# Mutations in a minibinder against a Yersinia fimbrial adhesin

A site built mostly of β-strands poses two chemical problems at once: its exposed backbone groups need hydrogen-bond partners, and the side chains between the strands need neighbours of matching shape and polarity. The site here belonged to a MyfA/PsaA family fimbrial adhesin from Yersinia, and the binder was a 63-residue miniprotein.

Target sequence: MNMKEFVKKPLAIAVLMLTFGGVANMARAADILQSQDVSATKEVKQGGAFKVEFIPSSKEVVSGKQVEDSEVFILKVSDTALHSGWALITTGSSKGGFMYTDSGDKVKLDSSEWTWSDSDDSWHINDDGNAEQEMQLLIPKDAVVRAGKYHFTGRVNEFID

Starting binder: QEEEEVPVRVKVSRVGGRRYISVDFSVTANLGDDDDENDAFVYTGTPPADDEERVVLARRRRQ

Folding the sequences together gives this model.
Amino acid sequence: MNMKEFVKKPLAIAVLMLTFGGVANMARAADILQSQDVSATKEVKQGGAFKVEFIPSSKEVVSGKQVEDSEVFILKVSDTALHSGWALITTGSSKGGFMYTDSGDKVKLDSSEWTWSDSDDSWHINDDGNAEQEMQLLIPKDAVVRAGKYHFTGRVNEFID
Amino acid sequence: QEEEEVPVRVKVSRVGGRRYISVDFSVTANLGDDDDENDAFVYTGTPPADDEERVVLARRRRQ
């Protein structure tokens, strides 16, 4: 018997090289990644479209004093499974709502649509719908920023009450 | 547009009767630099079971 099919497990290797976001069919991709035996016996898939995108804004930010609120990041979240809301927790050197440089410069950010919690160092929103939620993080008007490479570290929480 | 895979920690936990799905991430944005390489972070997937933590591969996209 020709064993080249067994040796040709490059299909499994190719799947391992793909991110979940690179394969449009997440449920089917999970079945492929899981060697398929569990999916064959119990096909109750949770609504598995949990998605987090955190995107730098395409608009340029000019250094200096900001003449208006200036968009820096966009958070997009969605889930078809049951949920009650979302939080973006600021972590590490971003704790307190900052982006920061290696040299220690920090710029405080605001949210366009979510509510800040000092006690949790987070922005949050209640949302139980399937529609994508979007939040812009902004440099506020009148803030003075230097040109440079800015880092942001965070944690997205989806929560169910 | 270039994509790379980065490890991402995804955790499901229950605290005080509330269930959380948590995704940690970090990104960089360049302000005022003519040679901008910004990172977009994208995760799509099925969360782990309750009280599990998993490191998975997410996409990072340069703009």

All structures and effects on binding are a prediction model's estimates, and none was measured.

In the starting model, the binder's second strand (Arg18 to Leu31) ran antiparallel to the target segment from Gly148 to Ile160, joined by backbone hydrogen bonds. Its third strand paired with target Phe50, Val52 and Phe54. Each trial mutated the best design so far, and only improvements were carried forward.

Trial 1. With F25Q, the binder was predicted to bind about as well as before. In the middle of the second strand, Phe25 had touched target Phe54, Leu88, Phe152, Gly154 and Val156. Glutamine kept only Phe54, Val156 and the backbone hydrogen bond to Gly154, and binder Asp24 lost its packing against target Arg155. The contacts did not explain why these losses cost so little. Phe25 was retained.

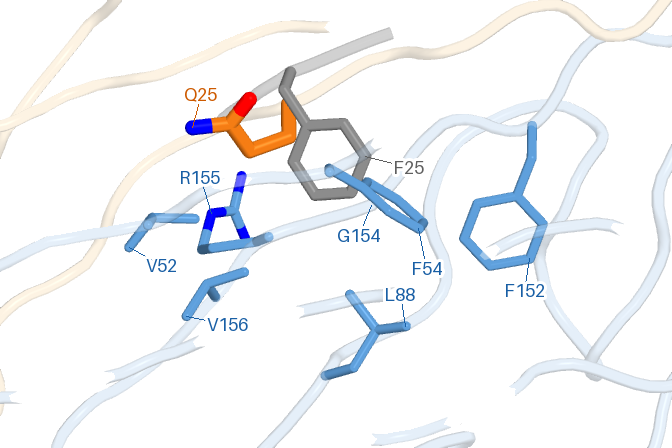
F25Q near target Phe54, Leu88, Phe152 and Val156, with the old side chain in gray, the new one in orange and target residues in blue. Throughout, dashed lines are the polar contacts of just the one model drawn; a bond that most other predictions lack is treated as absent in the text.

Trial 2. E5V was expected to make the binder neither tighter nor looser. Neither glutamate nor valine at this first-strand position made steady contact with the target. Elsewhere, binder Phe41 gained a contact with target Val52, without evident benefit, and the mutation was not kept.

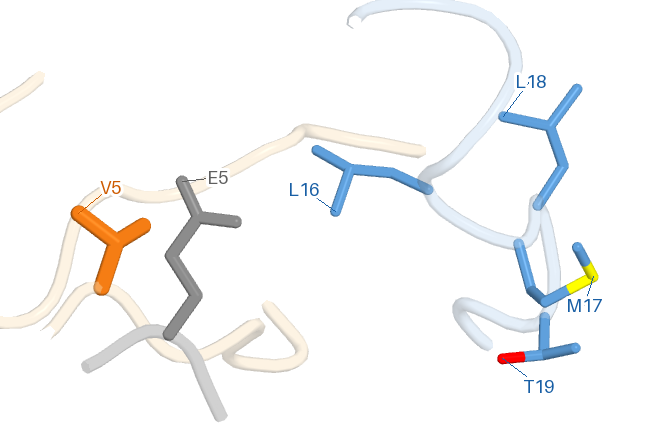
E5V with target Leu16, Met17, Leu18 and Thr19.

Trial 3. The next mutation was A29L. Relative to the best design so far, it raised the predicted affinity. Alanine in the second strand had touched target Phe73, whereas leucine also reached Val72 and Met99 and preserved the backbone bond to Tyr150. The pose shifted, and binder Gln63 met target Pro56. The longer side chain probably filled hydrophobic space that a methyl group had left empty. A29L was carried forward.

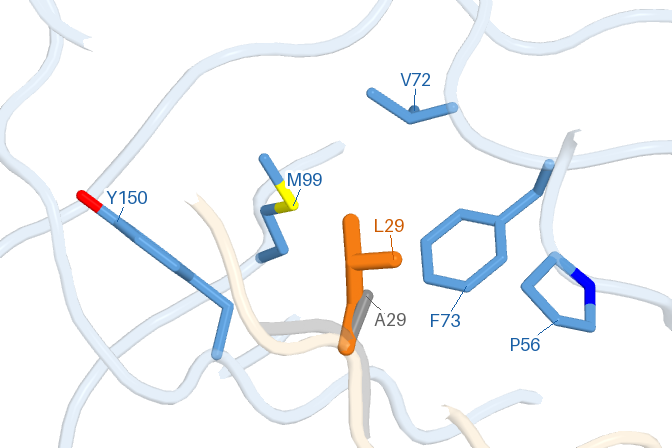
A29L among target Val72, Phe73, Met99 and Tyr150, with the old binder laid onto the new pose.

Trial 4. Applied to the best design so far, V23I favored binding in the model. Both residues at this second-strand position lay against target Phe50 and made a backbone bond to Val156. The extra carbon may have improved the hydrophobic fit as the pose shifted, although the unchanged partners offered no direct explanation. V23I was carried forward.

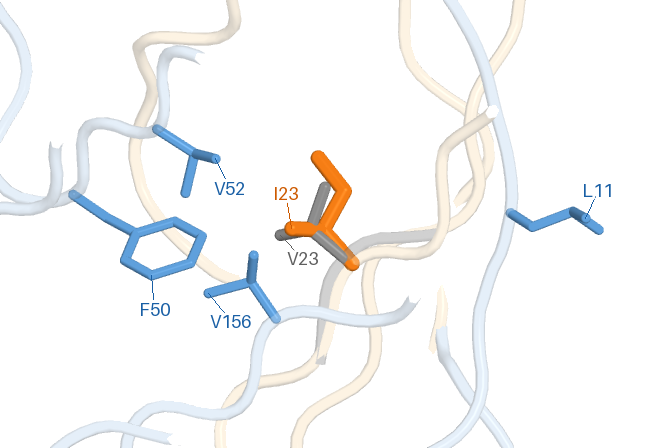
V23I near target Phe50, Val52 and Val156, with the old binder laid onto the new pose.

Trial 5. As for V15H with A40L, the binder ended up with worse predicted binding. First-strand position 15 had no steady target contact in either form, and third-strand position 40 touched target Ile55 in both. The pose moved, and binder Leu29 lost target Met99. That loss may have contributed, but it could not be assigned to either mutation. Both were discarded.

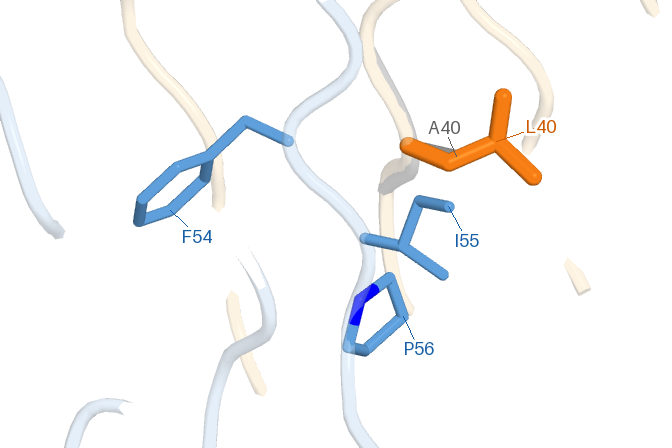
A40L beside target Phe54, Ile55 and Pro56, with the old binder laid onto the new pose.

Trial 6. D39Y with F41E, both in the third strand, was predicted to make a far looser binder. Position 39 only grazed target Phe54 and Pro56, before and after. Glu41 kept the backbone bond to target Phe54 but lost the contact that Phe41 had made with Val52. In the shifted pose, binder Val27 gained target Pro56 while binder Leu29 lost Met99. Placing a charge beside nonpolar residues was a plausible cause, though this trial did not isolate it. Neither mutation was kept.

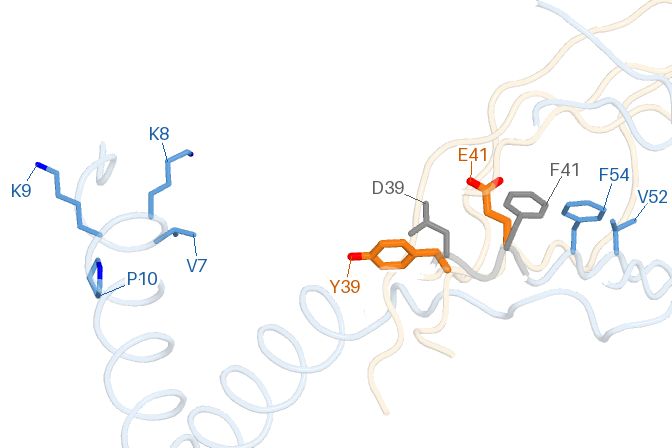
F41E and D39Y with target Val52, Phe54 and the stretch from Val7 to Pro10.

Trial 7. Y43F came next, and the computed affinity was neither raised nor lowered. Either ring rested against target Phe50, and the third-strand backbone bond to target Val52 survived a shift in pose. The hydroxyl group therefore seemed to contribute little. Tyr43 stayed.

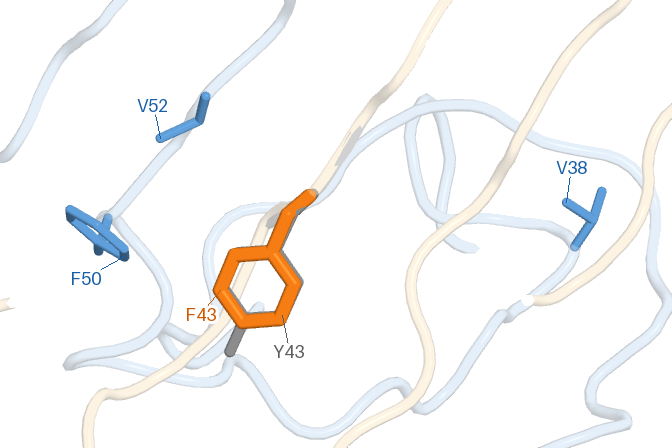
Y43F near target Val38, Phe50 and Val52.

Trial 8. Applied together, K11L and R60Q disfavored predicted binding. These positions, in the first and fourth strands, had no steady target contact before or after. The pose shifted, and binder Ser26 lost its contact with target Thr153. Removing two positive charges may have acted indirectly, but the contacts left the cause unclear. The pair was dropped.

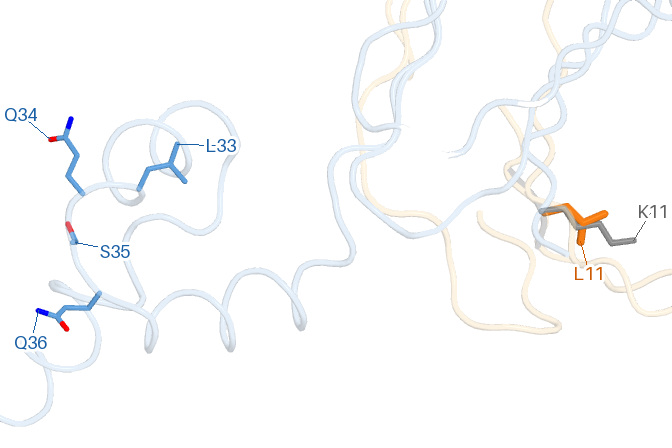
K11L with target Leu33, Gln34, Ser35 and Gln36.

Trial 9. With F25Y, the binder was predicted to bind far worse. The pose shifted, yet tyrosine retained every target partner of phenylalanine, including Leu88 and Phe152, and the backbone bond to Gly154. Polarity alone was an unlikely reason, since glutamine had been tolerated in the starting design. The rigid ring may have forced its hydroxyl into a tight nonpolar space that a smaller, flexible side chain could avoid. Phe25 remained.

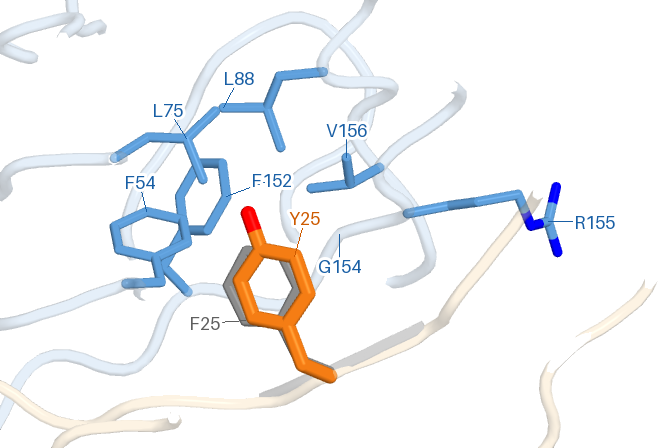
F25Y among target Phe54, Leu75, Leu88, Phe152 and Val156.

Trial 10. L31D made the binder far looser in the prediction. At the end of the second strand, leucine had nestled against target Val61, Val145 and Tyr150 and formed a backbone bond to Gly148. Aspartate lost all of these interactions and simply rested against Gly148. As the pose moved, binder Thr28 gained packing against target His151, and binder Leu29 lost Met99. A short carboxylate side chain presumably suited this hydrophobic patch poorly, and the mutation was rejected.

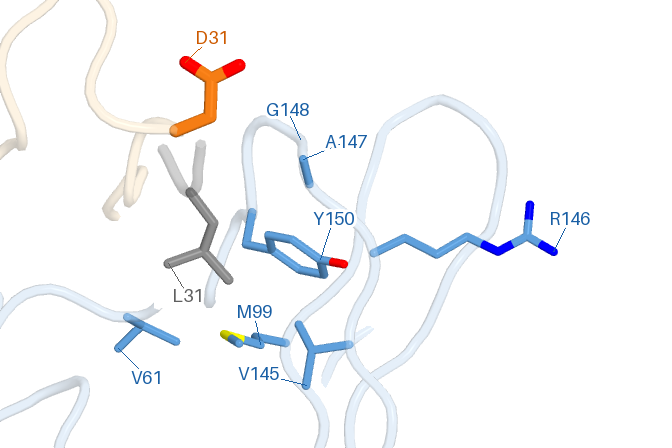
L31D near target Val61, Val145, Gly148 and Tyr150.

Trial 11. In the case of E4G, the predicted affinity was lowered. Neither residue at this first-strand position held a steady target contact, so the contacts gave no explanation, although the pose shifted. Glycine generally makes a strand more flexible, which may have mattered here. Glu4 was retained.

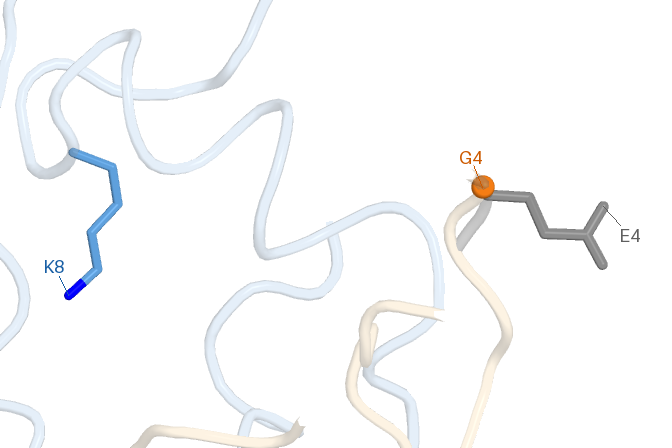
E4G with target Lys8.

Trial 12. Applied to the best design so far, V12T was computed to be neutral for binding. The pose shifted, but this first-strand position made no steady target contact in either form. Threonine shares valine's branched shape and preference for strands, which probably made the exchange harmless. It was not carried forward.

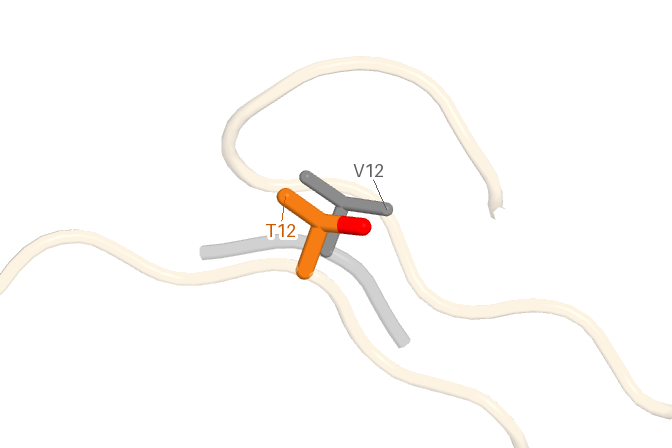
V12T, with no target residue close enough to be drawn.

Trial 13. As for F41Q, the binder ended up with far worse predicted binding. Glutamine kept the backbone bond to target Phe54 but lost the contact with Val52. In the altered pose, binder Asn30 gained target Lys149, while binder Ser26 and Leu29 lost Thr153 and Met99, respectively. Because an uncharged replacement was damaging on its own, loss of the hydrophobic ring could account for both this result and that of trial 6. Phe41 stayed.

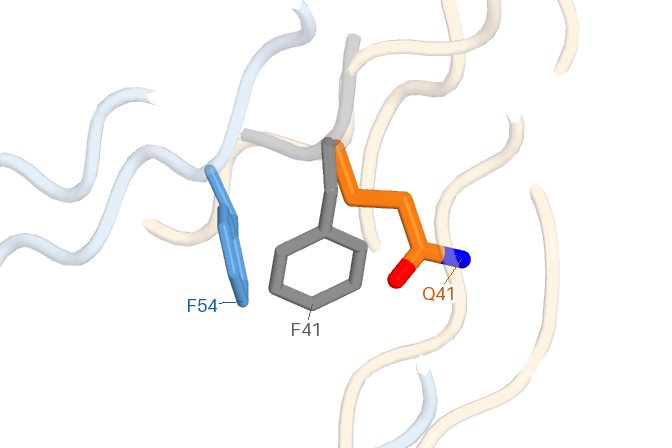
F41Q beside target Phe54, with the old binder laid onto the new pose.

Trial 14. G17Y with R18G was expected to make the binder looser. At the start of the second strand, Arg18 had lain against target Phe159 and formed a salt bridge with Asp161; glycine lost both and only brushed Ile160. In the adjoining loop, Tyr17 lacked even the faint contacts of Gly17 with target Ile160 and Asp161, and the pose shifted. Losing the arginine was a likely contributor, although the mutations were not tested separately. Both were discarded.

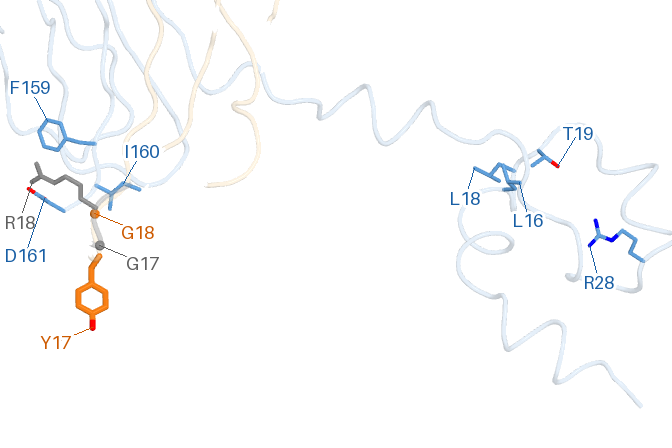
R18G and G17Y near target Phe159, Ile160 and Asp161.

Trial 15. V10W was tried next, and it lowered the modelled affinity. Valine in the first strand had made no steady target contact, whereas tryptophan reached target Phe50, with a shift in pose. The bulky indole may have crowded a region already occupied by binder Ile21, Ile23 and Tyr43, offsetting the new contact. It was not kept.

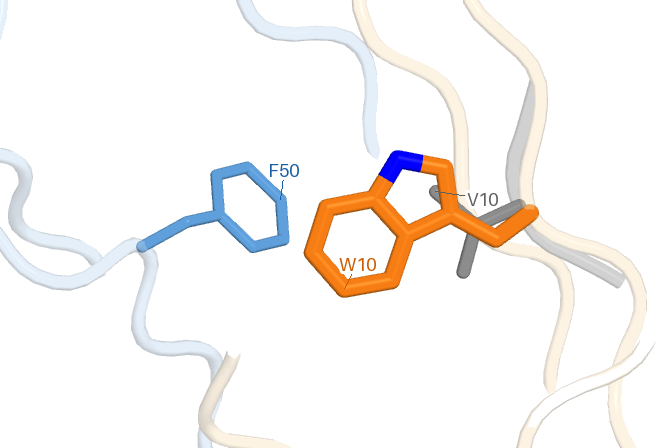
V10W beside target Phe50, with the old binder laid onto the new pose.

Trial 16. Applied together, V27Y and Q63Y strongly disfavored predicted binding. In the second strand, Tyr27 kept valine's contacts with target Phe54 and Phe73 and its backbone bond to Phe152, and added Pro56. The binder's terminal residue traded a marginal contact with target Pro56 for one with Ile55. The pose shifted, and binder Ser26 and Leu29 parted from target Thr153 and Met99. Tyr27 may have been too large for its space, but its effect was not isolated. The pair was rejected.

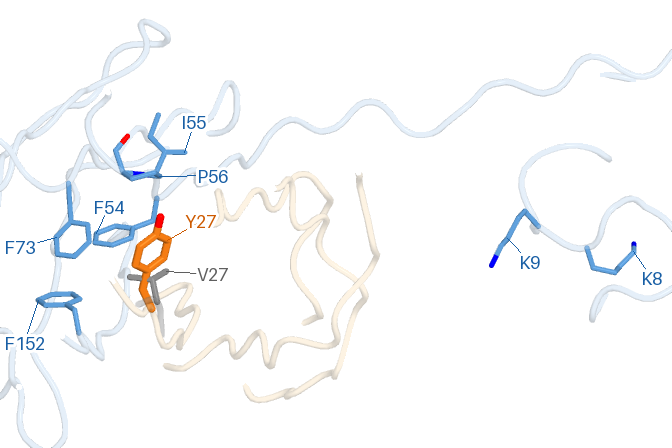
V27Y among target Phe54, Pro56, Phe73 and Phe152.

Trial 17. With F25K, the binder was predicted to bind far worse. The model could not place this variant reliably, so no new contacts could be described. Phenylalanine had sat among target Phe54, Leu88, Phe152 and Val156, where burying a charge would presumably cost more than burying glutamine's neutral amide. Phe25 was again retained.

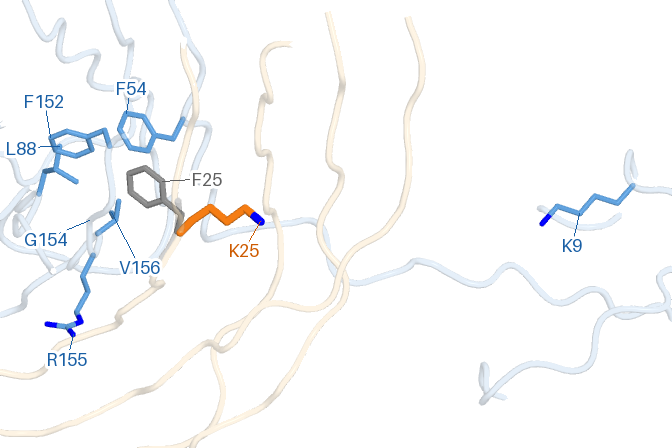
F25K with target Phe54, Leu88, Phe152 and Val156.

Trial 18. I21T was predicted to make the binder tighter. At this second-strand position, threonine kept the contact with target Phe50 and the backbone bond to Glu158, but lost isoleucine's packing against Glu158 as the pose shifted. A smaller, more polar side chain may have sat more comfortably beside that acidic residue, though no new contact accounted for the gain. I21T was carried forward.

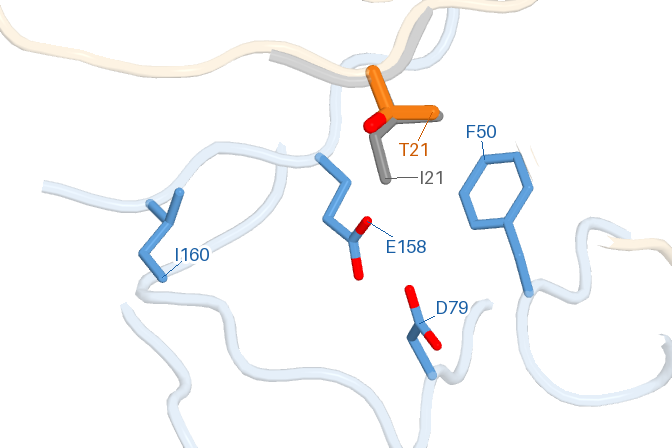
I21T near target Phe50, Asp79, Glu158 and Ile160.

Trial 19. V10L and D24W were introduced together, and the predicted affinity was raised. Leu10 reached target Phe50, which valine had not, and binder Ile23 gained target Val52. In the second strand, Trp24 gave up aspartate's salt bridge with target Arg155 but still lay against that residue. Leucine may have fitted where tryptophan had been too bulky, and an indole at position 24 could interact favorably with arginine's cationic group. Neither mutation could be credited alone, and both were kept.

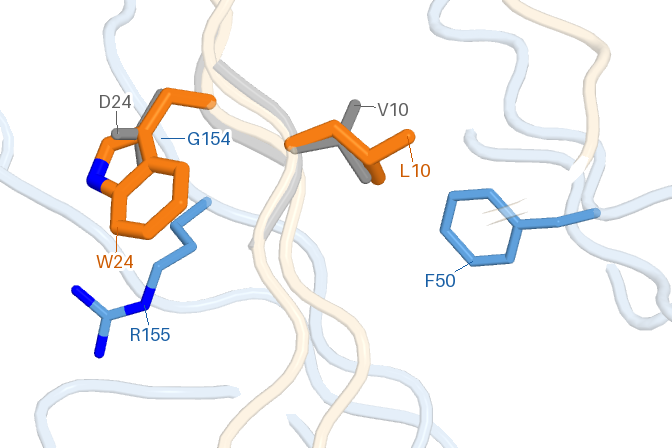
D24W and V10L with target Phe50, Gly154 and Arg155, with the old binder laid onto the new pose.

The best design overall combined V10L, I21T, V23I, D24W and A29L. It was predicted to bind far better than the starting design, and its interface was modelled with confidence.

Final binder: QEEEEVPVRLKVSRVGGRRYTSIWFSVTLNLGDDDDENDAFVYTGTPPADDEERVVLARRRRQ

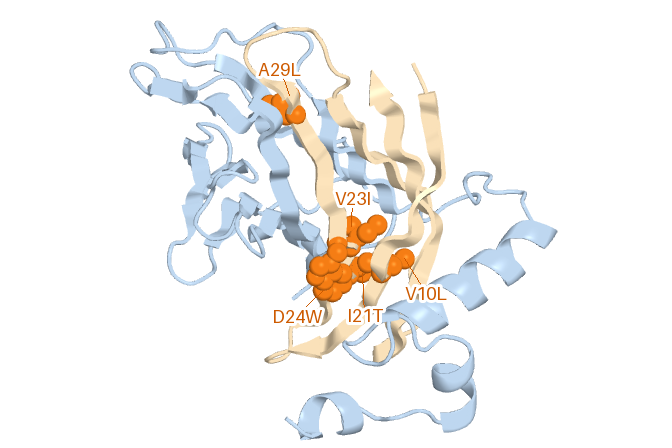
The whole final complex, with the target in pale blue, the binder in pale orange and the side chains that differ from the start as orange spheres.

The predictions favored a binder whose second and third strands paired with the target backbone and laid well-sized hydrophobic side chains between the target strands. On the second strand, these were Ile23 against target Phe50 and Val52; Phe25 among Phe54, Leu88 and Phe152; Val27 against Phe54 and Phe73; Leu29 against Val72, Phe73 and Met99; and Leu31 against Val61, Val145 and Tyr150. On the third strand, the predictions favored Phe41 beside target Val52 and accepted either tyrosine or phenylalanine at position 43.

Around this core, they favored a small polar threonine at binder position 21. Evidence from paired mutations also supported Leu10 near target Phe50, Trp24 over target Arg155, and keeping Arg18 opposite target Asp161. The predictions argued against tyrosine or lysine at binder position 25, aspartate at 31, polar replacements at 41, tryptophan at 10, glycine at 4 and, less certainly, tyrosine at 27. They appeared to reward a side chain's fit in size and polarity more than the sheer number of target residues it touched.